Designing a nanobody against DNA-binding protein G5P

Target, G5P from Inoviridae sp.: MNLVIEFFKEDESVLIRDIPANANRGALKLYYQIAYAHTGNKFPVMFNINLEEGQPPYKAGQYSLSQESFTVGQYDRFELARRLILVPIQK

Starting nanobody (VHH): QVQLQESGGGLVQPGGSLRLSCAASGSISSNYVMGWYRQAPGKQREPVAISFSDGDTLYAEPVKGRFTISRDNAQNKVYLQMNSLKPEDTAVYYCWLRDLSTGEDSWGQGTQVTVSS

This is the structural model for those sequences.
Amino acid sequence: MNLVIEFFKEDESVLIRDIPANANRGALKLYYQIAYAHTGNKFPVMFNINLEEGQPPYKAGQYSLSQESFTVGQYDRFELARRLILVPIQK
Amino acid sequence: QVQLQESGGGLVQPGGSLRLSCAASGSISSNYVMGWYRQAPGKQREPVAISFSDGDTLYAEPVKGRFTISRDNAQNKVYLQMNSLKPEDTAVYYCWLRDLSTGEDSWGQGTQVTVSS
Repeated sequence: MNLVIEFFKEDESVLIRDIPANANRGALKLYYQIAYAHTGNKFPVMFNINLEEGQPPYKAGQYSLSQESFTVGQYDRFELARRLILVPIQK
Repeated sequence: QVQLQESGGGLVQPGGSLRLSCAASGSISSNYVMGWYRQAPGKQREPVAISFSDGDTLYAEPVKGRFTISRDNAQNKVYLQMNSLKPEDTAVYYCWLRDLSTGEDSWGQGTQVTVSS
């Protein structure tokens, strides 16, 4: 049971979300890339994957989640980490 | 099927502004993403700005701070305000819609934006 994440050639770029400053902190930038999760349904689900500043976008292709993509959240629940780490699937 | 009609492209001087519009019609579900991609000559089509149904927006780095996407959910329209235009913004701009219920993508025919003196 492997979740496949796919990137398309036209989406090999970094997208930015600016979070405006408030009274107690300065403005923040968050970095994303458009990705598609193959969940076993008829069509893959679009989502935004978080990137670190300076991280190059993933190249087009298919990927799997690394073990670092999982964590234990609040109340000891197993869940996905905020930043997913993807590993290419050898073709 | 969804049809997308772009308007607002043209020729503009560097530093100028343009506002692109796109109207979606046809069989549109209540859950969709709209945005703009562009393709410059000899380059791969790339995302410019994406507006999600919850109001979240994402921008490509070269346009951040200069371009603003906005959305009229009642009329199924999306707009791209392009300010401080540069020659490198010259491209065909495509309206894009992804229906999140069906997973289908729809594309407009494109509108030319040319930035030159």

The site lies mostly on the target's strands. Binder CDR2 meets target L15, I16, R17 and Y32, while binder V33, F52, W96 and R98 gather around target M46. The nanobody framework reaches the target's charged K9–D11 loop. Residues are numbered sequentially along each chain, not by an antibody scheme.

All structures and outcomes here are predictions about the interface, and none has been tested experimentally. Each step modifies the best design so far, the incumbent, and is compared with it. Substitutions carry forward only where stated.

Step 1. With Y to F at position 59 and R to Y at position 98, computed binding goes down. In the incumbent, binder Y59 forms a backbone-to-backbone hydrogen bond with target I16. Binder R98 lies against target Y36 and M46 and hydrogen-bonds to the backbone of P44. The variant cannot be placed reliably, so it is unclear which contacts suffer.

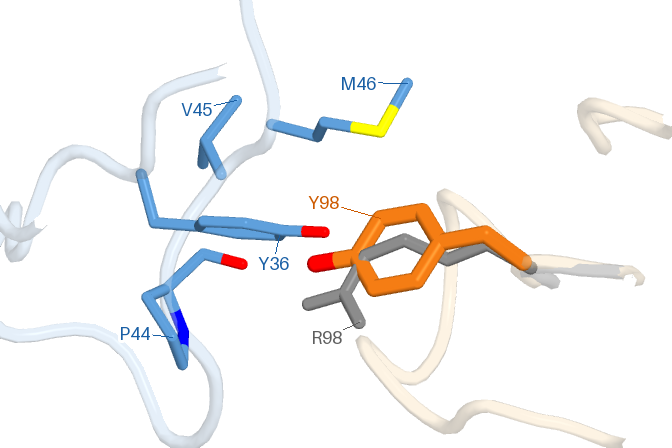
R (gray) to Y (orange) at position 98, overlaid on the earlier pose, with target Y36, P44, V45 and M46 in blue. Dashes in these pictures mark polar contacts in a single prediction; the discussion ignores those that don't recur across predictions.

Step 2. F to L at position 52 and Y to D at position 59 are expected to hurt badly. Binder F52, in CDR2, rests on target M46 and N48, and the variant has no dependable pose. An aspartate at 59 might be repelled by nearby target D18, but either substitution could be responsible.

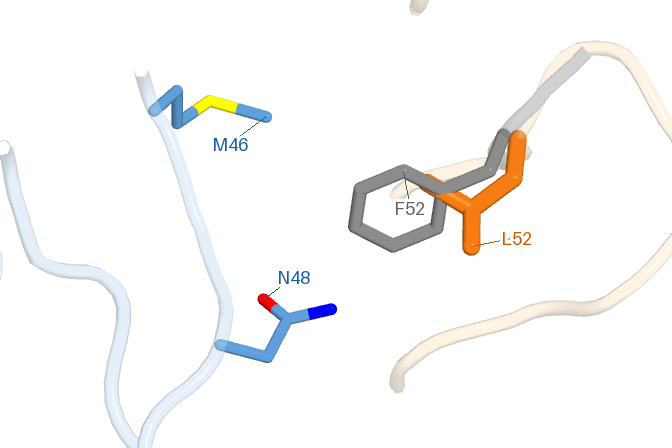
F to L at position 52, overlaid on the earlier pose beside target M46 and N48.

Step 3. After Y to L at position 59 and W to G at position 96, predicted affinity falls steeply. Binder W96, in CDR3, helps cover target M46. Glycine has no side chain to do this and may also loosen the loop's base, though no trustworthy pose is available to confirm it.

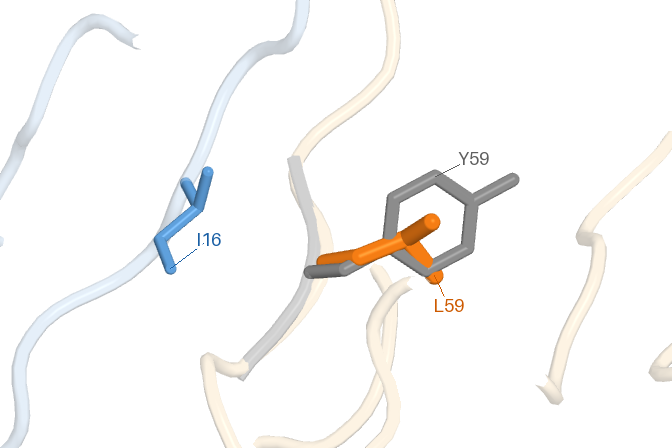
Y to L at position 59, overlaid on the earlier pose near target I16.

Step 4. With D to L at position 56 and L to Y at position 58, the modelled interface deteriorates severely. Binder D56 makes a salt bridge with target R17, which leucine cannot do. Binder L58 sits among target L15, R17 and Y32, where a rigid ring may fit poorly. The variant's placement is uncertain.

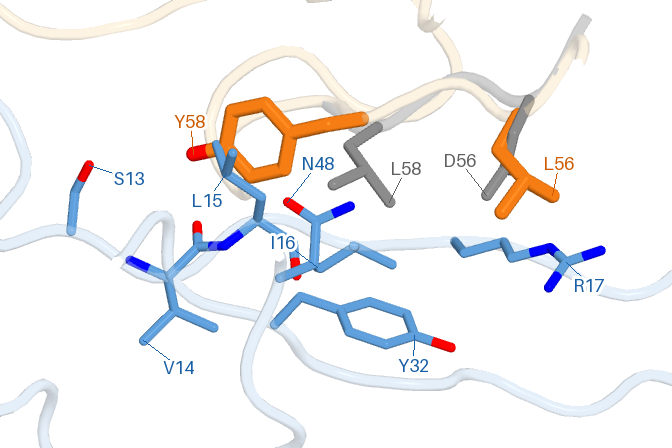
D to L at position 56 and L to Y at position 58, overlaid on the earlier pose with target L15, R17 and Y32.

Step 5. With F to N at position 52 and D to R at position 105, computed binding goes up sharply, and this design becomes the incumbent. Binder N52 trades the ring's packing for a hydrogen bond to target N48. In CDR3, D105 has no stable partner, whereas R105 lies against target F8 and Y36 and forms a salt bridge with E10. Binder Y37 and W107 also gain packing against target D11 and E10, respectively. A positive charge plausibly suits this acidic loop better than a negative one, but neither substitution is tested alone.

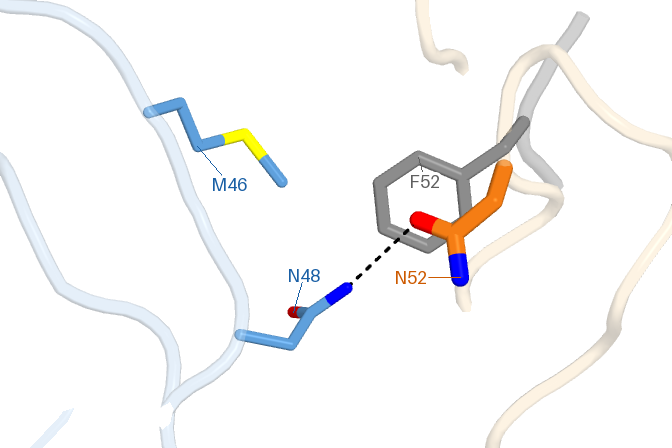
F to N at position 52, with target M46 and N48.

Step 6. T to I at position 57 and L to I at position 58 make predicted affinity fall a long way. Binder T57 only grazes target I16 and R17, so it has little direct contact to lose. Isoleucine branches closer to the backbone than leucine and may fit position 58 badly, although the variant yields no reliable pose.

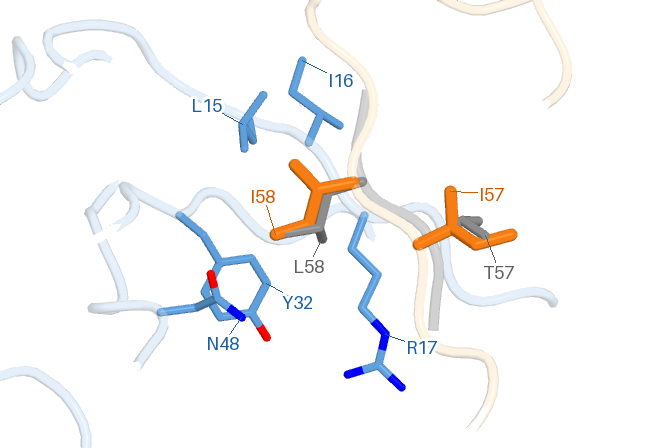
T to I at position 57 and L to I at position 58, overlaid on the earlier pose with target L15, I16, R17 and Y32.

Step 7. L to Y at position 58 and W to E at position 96 are expected to hurt greatly. No convincing complex emerges. Glutamate would replace the ring beside hydrophobic target M46 with a charge, and tyrosine may again crowd target L15 and Y32.

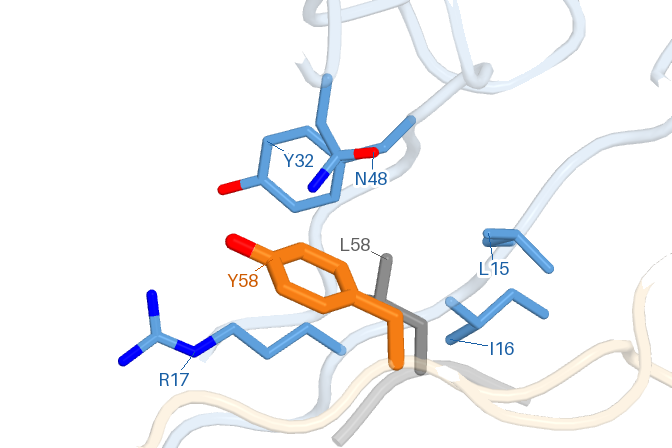
L to Y at position 58, with target L15, R17 and Y32.

Step 8. After Y to I at position 59 and R to S at position 105, computed binding goes far down. Serine cannot keep the salt bridge to target E10, and isoleucine might disturb the backbone pairing with target I16. With the pose unresolved, the contacts cannot separate these possibilities.

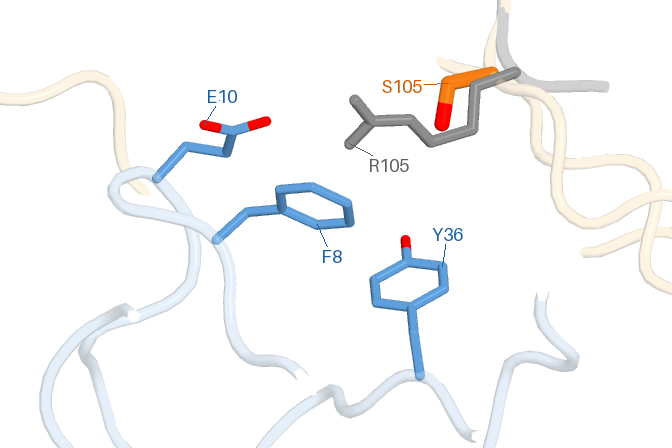
R to S at position 105, overlaid on the earlier pose with target F8, E10 and Y36.

Step 9. With T to Y at position 57 and L to Y at position 58, the modelled interface deteriorates sharply, leaving no dependable pose. Tyrosine at 58 has now fared badly alongside three different substitutions, which suggests that the space by target L15 and Y32 does not suit its ring.

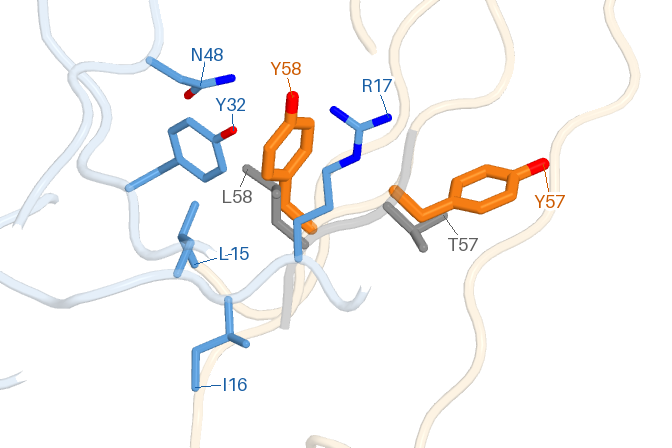
T to Y at position 57 and L to Y at position 58, with target L15, I16, R17 and Y32.

Step 10. L to Q at position 58 and Y to V at position 59 send computed binding steeply down. Glutamine would put a polar amide where leucine meets hydrophobic target L15, and valine shares isoleucine's branching near the backbone. Both explanations are tentative because the binder cannot be positioned with confidence.

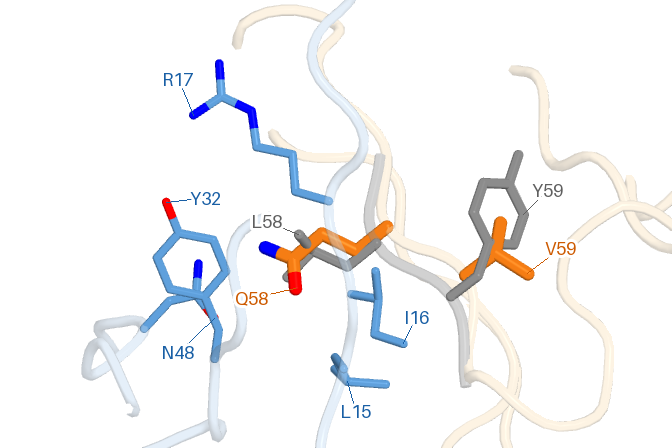
L to Q at position 58 and Y to V at position 59, overlaid on the earlier pose with target L15, I16 and Y32.

Step 11. G to Y at position 103 and R to T at position 105 leave predicted affinity about level, and the incumbent stays. Binder G103, in CDR3, merely brushes target F43, while Y103 lies against target N41, F43 and V45. Binder T105 has no lasting contact, though binder R45 gains a salt bridge to target E10. The gains may offset the losses, which include binder N52's hydrogen bond.

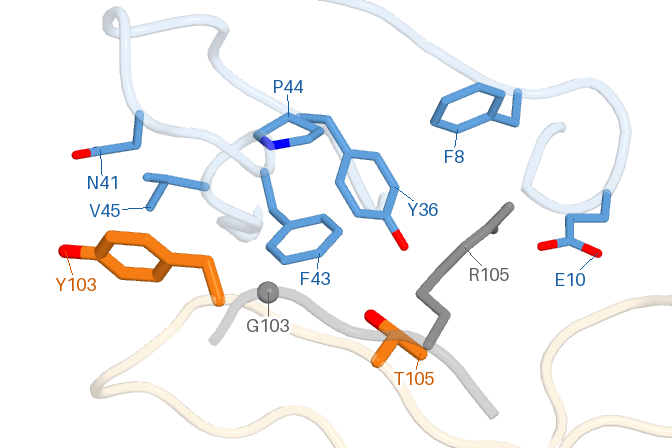
G to Y at position 103 and R to T at position 105, with target E10, N41, F43 and V45.

Step 12. With L to M at position 58 and Y to R at position 59, the modelled interface improves, giving a new incumbent. Binder M58 keeps target L15 and Y32 and reaches N48 in place of R17. Binder R59 retains the backbone bond, adds packing against target I16 and pairs with target D18, taking over both roles from binder K64. Binder L100 also meets target M46. A flexible hydrophobic chain and a complementary charge seem to outweigh R59's closeness to positively charged target K29.

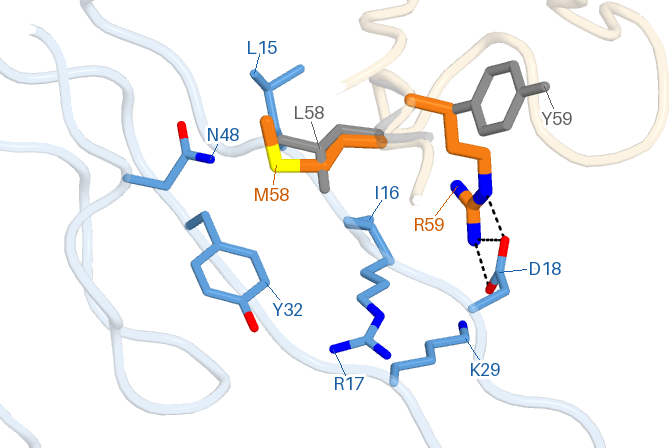
L to M at position 58 and Y to R at position 59, with target L15, I16, D18, K29, Y32 and N48.

Step 13. I to S at position 50 and R to Y at position 98 are expected to hurt. Binder I50, in CDR2, rests on target I34, and the small, polar serine loses that contact. Binder Y98 preserves the arginine's contacts and adds a hydrogen bond to the backbone of target M46. The lost hydrophobic packing is a plausible cause, but binder N52 and L100 lose contacts too.

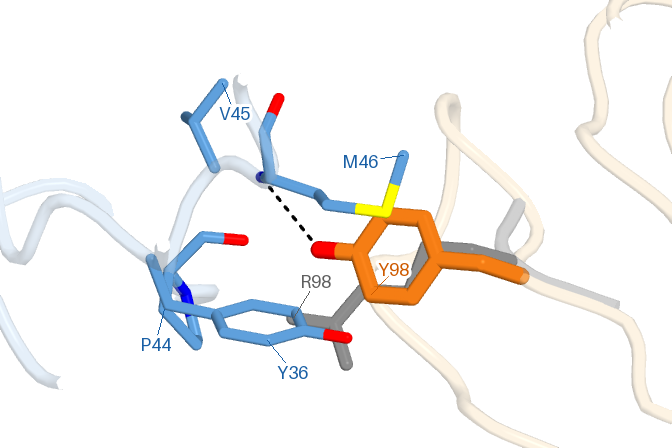
R to Y at position 98, with target Y36, P44, V45 and M46.

Step 14. After V to Q at position 33 and D to N at position 56, predicted affinity falls sharply. Binder V33, in CDR1, sits against target M46, which Q33 hardly reaches. Binder N56 still touches target R17, but a neutral hydrogen bond replaces the salt bridge. Both the hydrophobic cover and the charge pairing may matter.

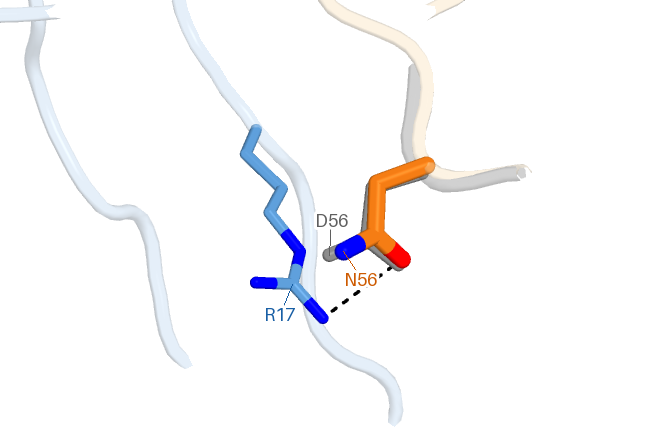
D to N at position 56, with target R17.

Step 15. With M to L at position 58 and R to M at position 59, computed binding goes far down. Leucine resumes its earlier contacts. Binder M59 keeps only the backbone bond to target I16, and binder K64 returns to target D18. The backbone bond thus seems insufficient to explain the incumbent's advantage, although contacts from binder N52, L100 and W107 also disappear.

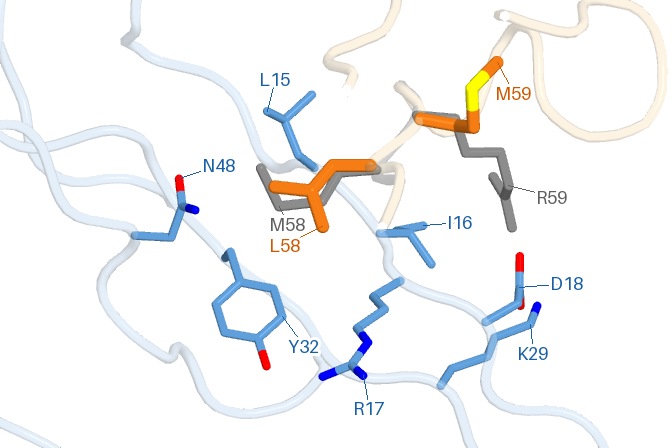
M to L at position 58 and R to M at position 59, with target L15, I16, D18 and Y32.

Step 16. M to H at position 58 and R to M at position 98 make the modelled interface deteriorate severely. Histidine brings another ring to position 58, and methionine lacks arginine's hydrogen-bond donors for the backbone of target P44. No reliable pose shows which matters more.

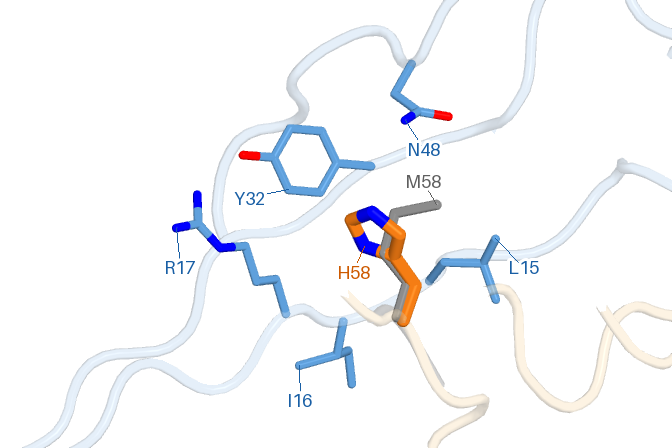
M to H at position 58, overlaid on the earlier pose with target L15, Y32 and N48.

Step 17. M to I at position 58 and G to K at position 103 are expected to hurt badly. The nanobody adopts a different pose, with its I58 against target M46 and F47 and its K103 in a salt bridge with target E6. These contacts belong to a rearranged interface, so they cannot be read as additions to the incumbent's.

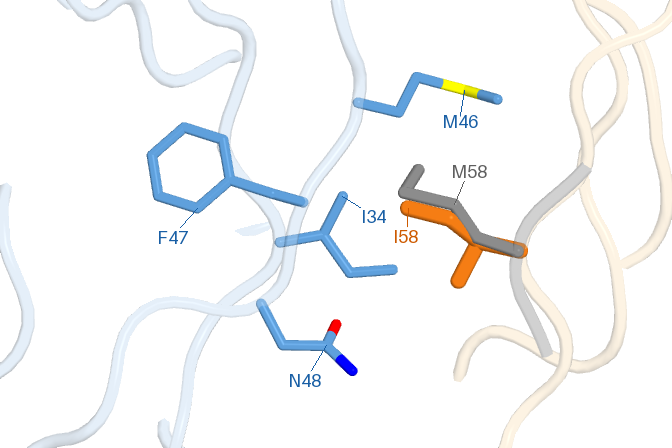
M to I at position 58, with the earlier binder overlaid on the new pose near target I34, M46, F47 and N48.

Step 18. With W to F at position 96 and T to S at position 102, computed binding is essentially unchanged, and the incumbent stays. Binder F96 still covers target M46, so a smaller aromatic ring appears adequate. Either residue at binder position 102 only skims target F43.

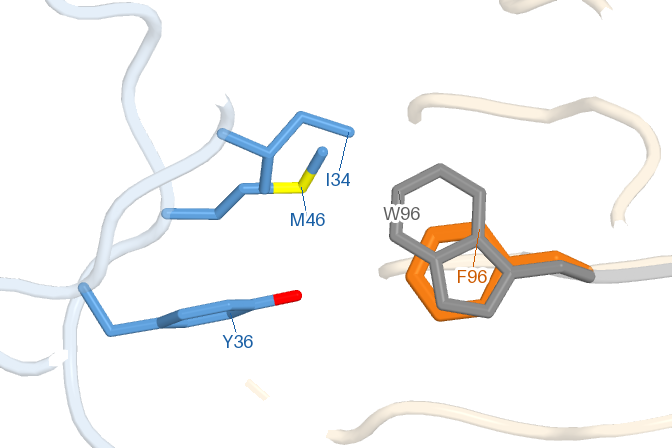
W to F at position 96, with target I34, Y36 and M46.

Step 19. After G to N at position 103 and R to S at position 105, predicted affinity rises, and both substitutions are kept. Binder N103 settles against target F43, P44 and V45, a patch that glycine scarcely reaches. Binder S105 gives up the salt bridge to target E10, though binder R45 has one in this design. The added packing probably outweighs that loss, and arginine at 105 is dispensable in this setting.

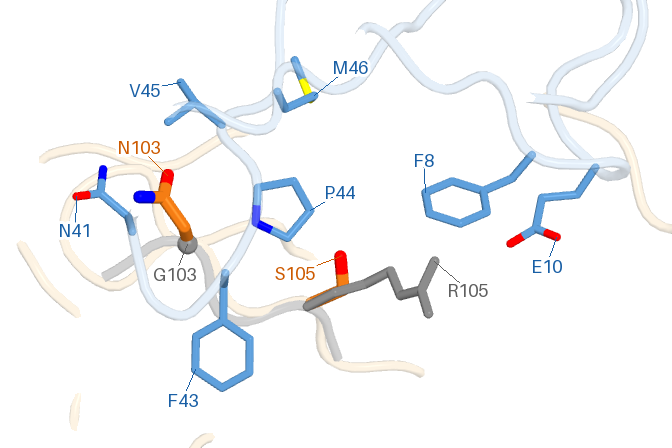
G to N at position 103 and R to S at position 105, with target E10, F43, P44 and V45.

The best design overall comes from step 19: QVQLQESGGGLVQPGGSLRLSCAASGSISSNYVMGWYRQAPGKQREPVAISNSDGDTMRAEPVKGRFTISRDNAQNKVYLQMNSLKPEDTAVYYCWLRDLSTNESSWGQGTQVTVSS

It differs from the start by carrying N52, M58, R59, N103 and S105. Its modelled interface is confidently placed and greatly improved over the starting one.

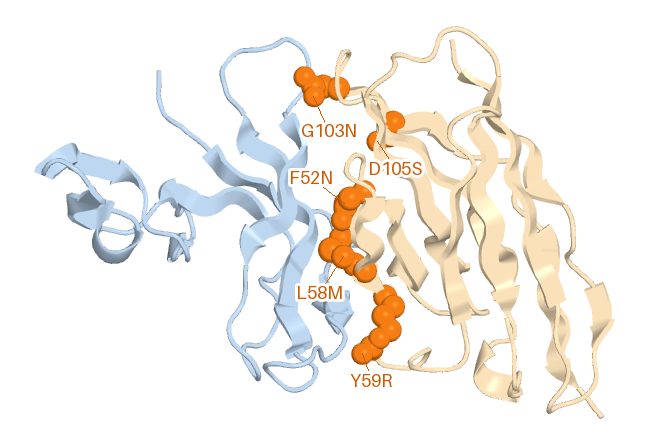
The final complex, with the target in pale blue, the binder in pale orange and side chains that differ from the start as orange spheres.

Along target L15–D18, the predictions favor a CDR2 that combines backbone pairing with complementary charges: aspartate at binder position 56 for target R17, and arginine at 59 for target D18. Between them, position 58 does best with a flexible hydrophobic side chain against target L15 and Y32, preferably methionine alongside R59. Around target I34 and M46, they favor hydrophobic cover from binder V33, I50 and an aromatic residue at 96. Binder R98 and N52 border this patch with hydrogen bonds to target P44 and N48, respectively. Asparagine at binder position 103 extends the interface to target F43–V45, while framework Y37 and R45 engage the target's acidic loop, allowing a small neutral residue at 105.

The predictions disfavor rings, isoleucine or glutamine at binder position 58, aspartate or hydrophobic replacements at 59, loss of the charge at 56, and polar residues or glycine in place of the hydrophobic cover. Because every substitution is made as part of a pair, these preferences are inferences, strongest where several steps agree.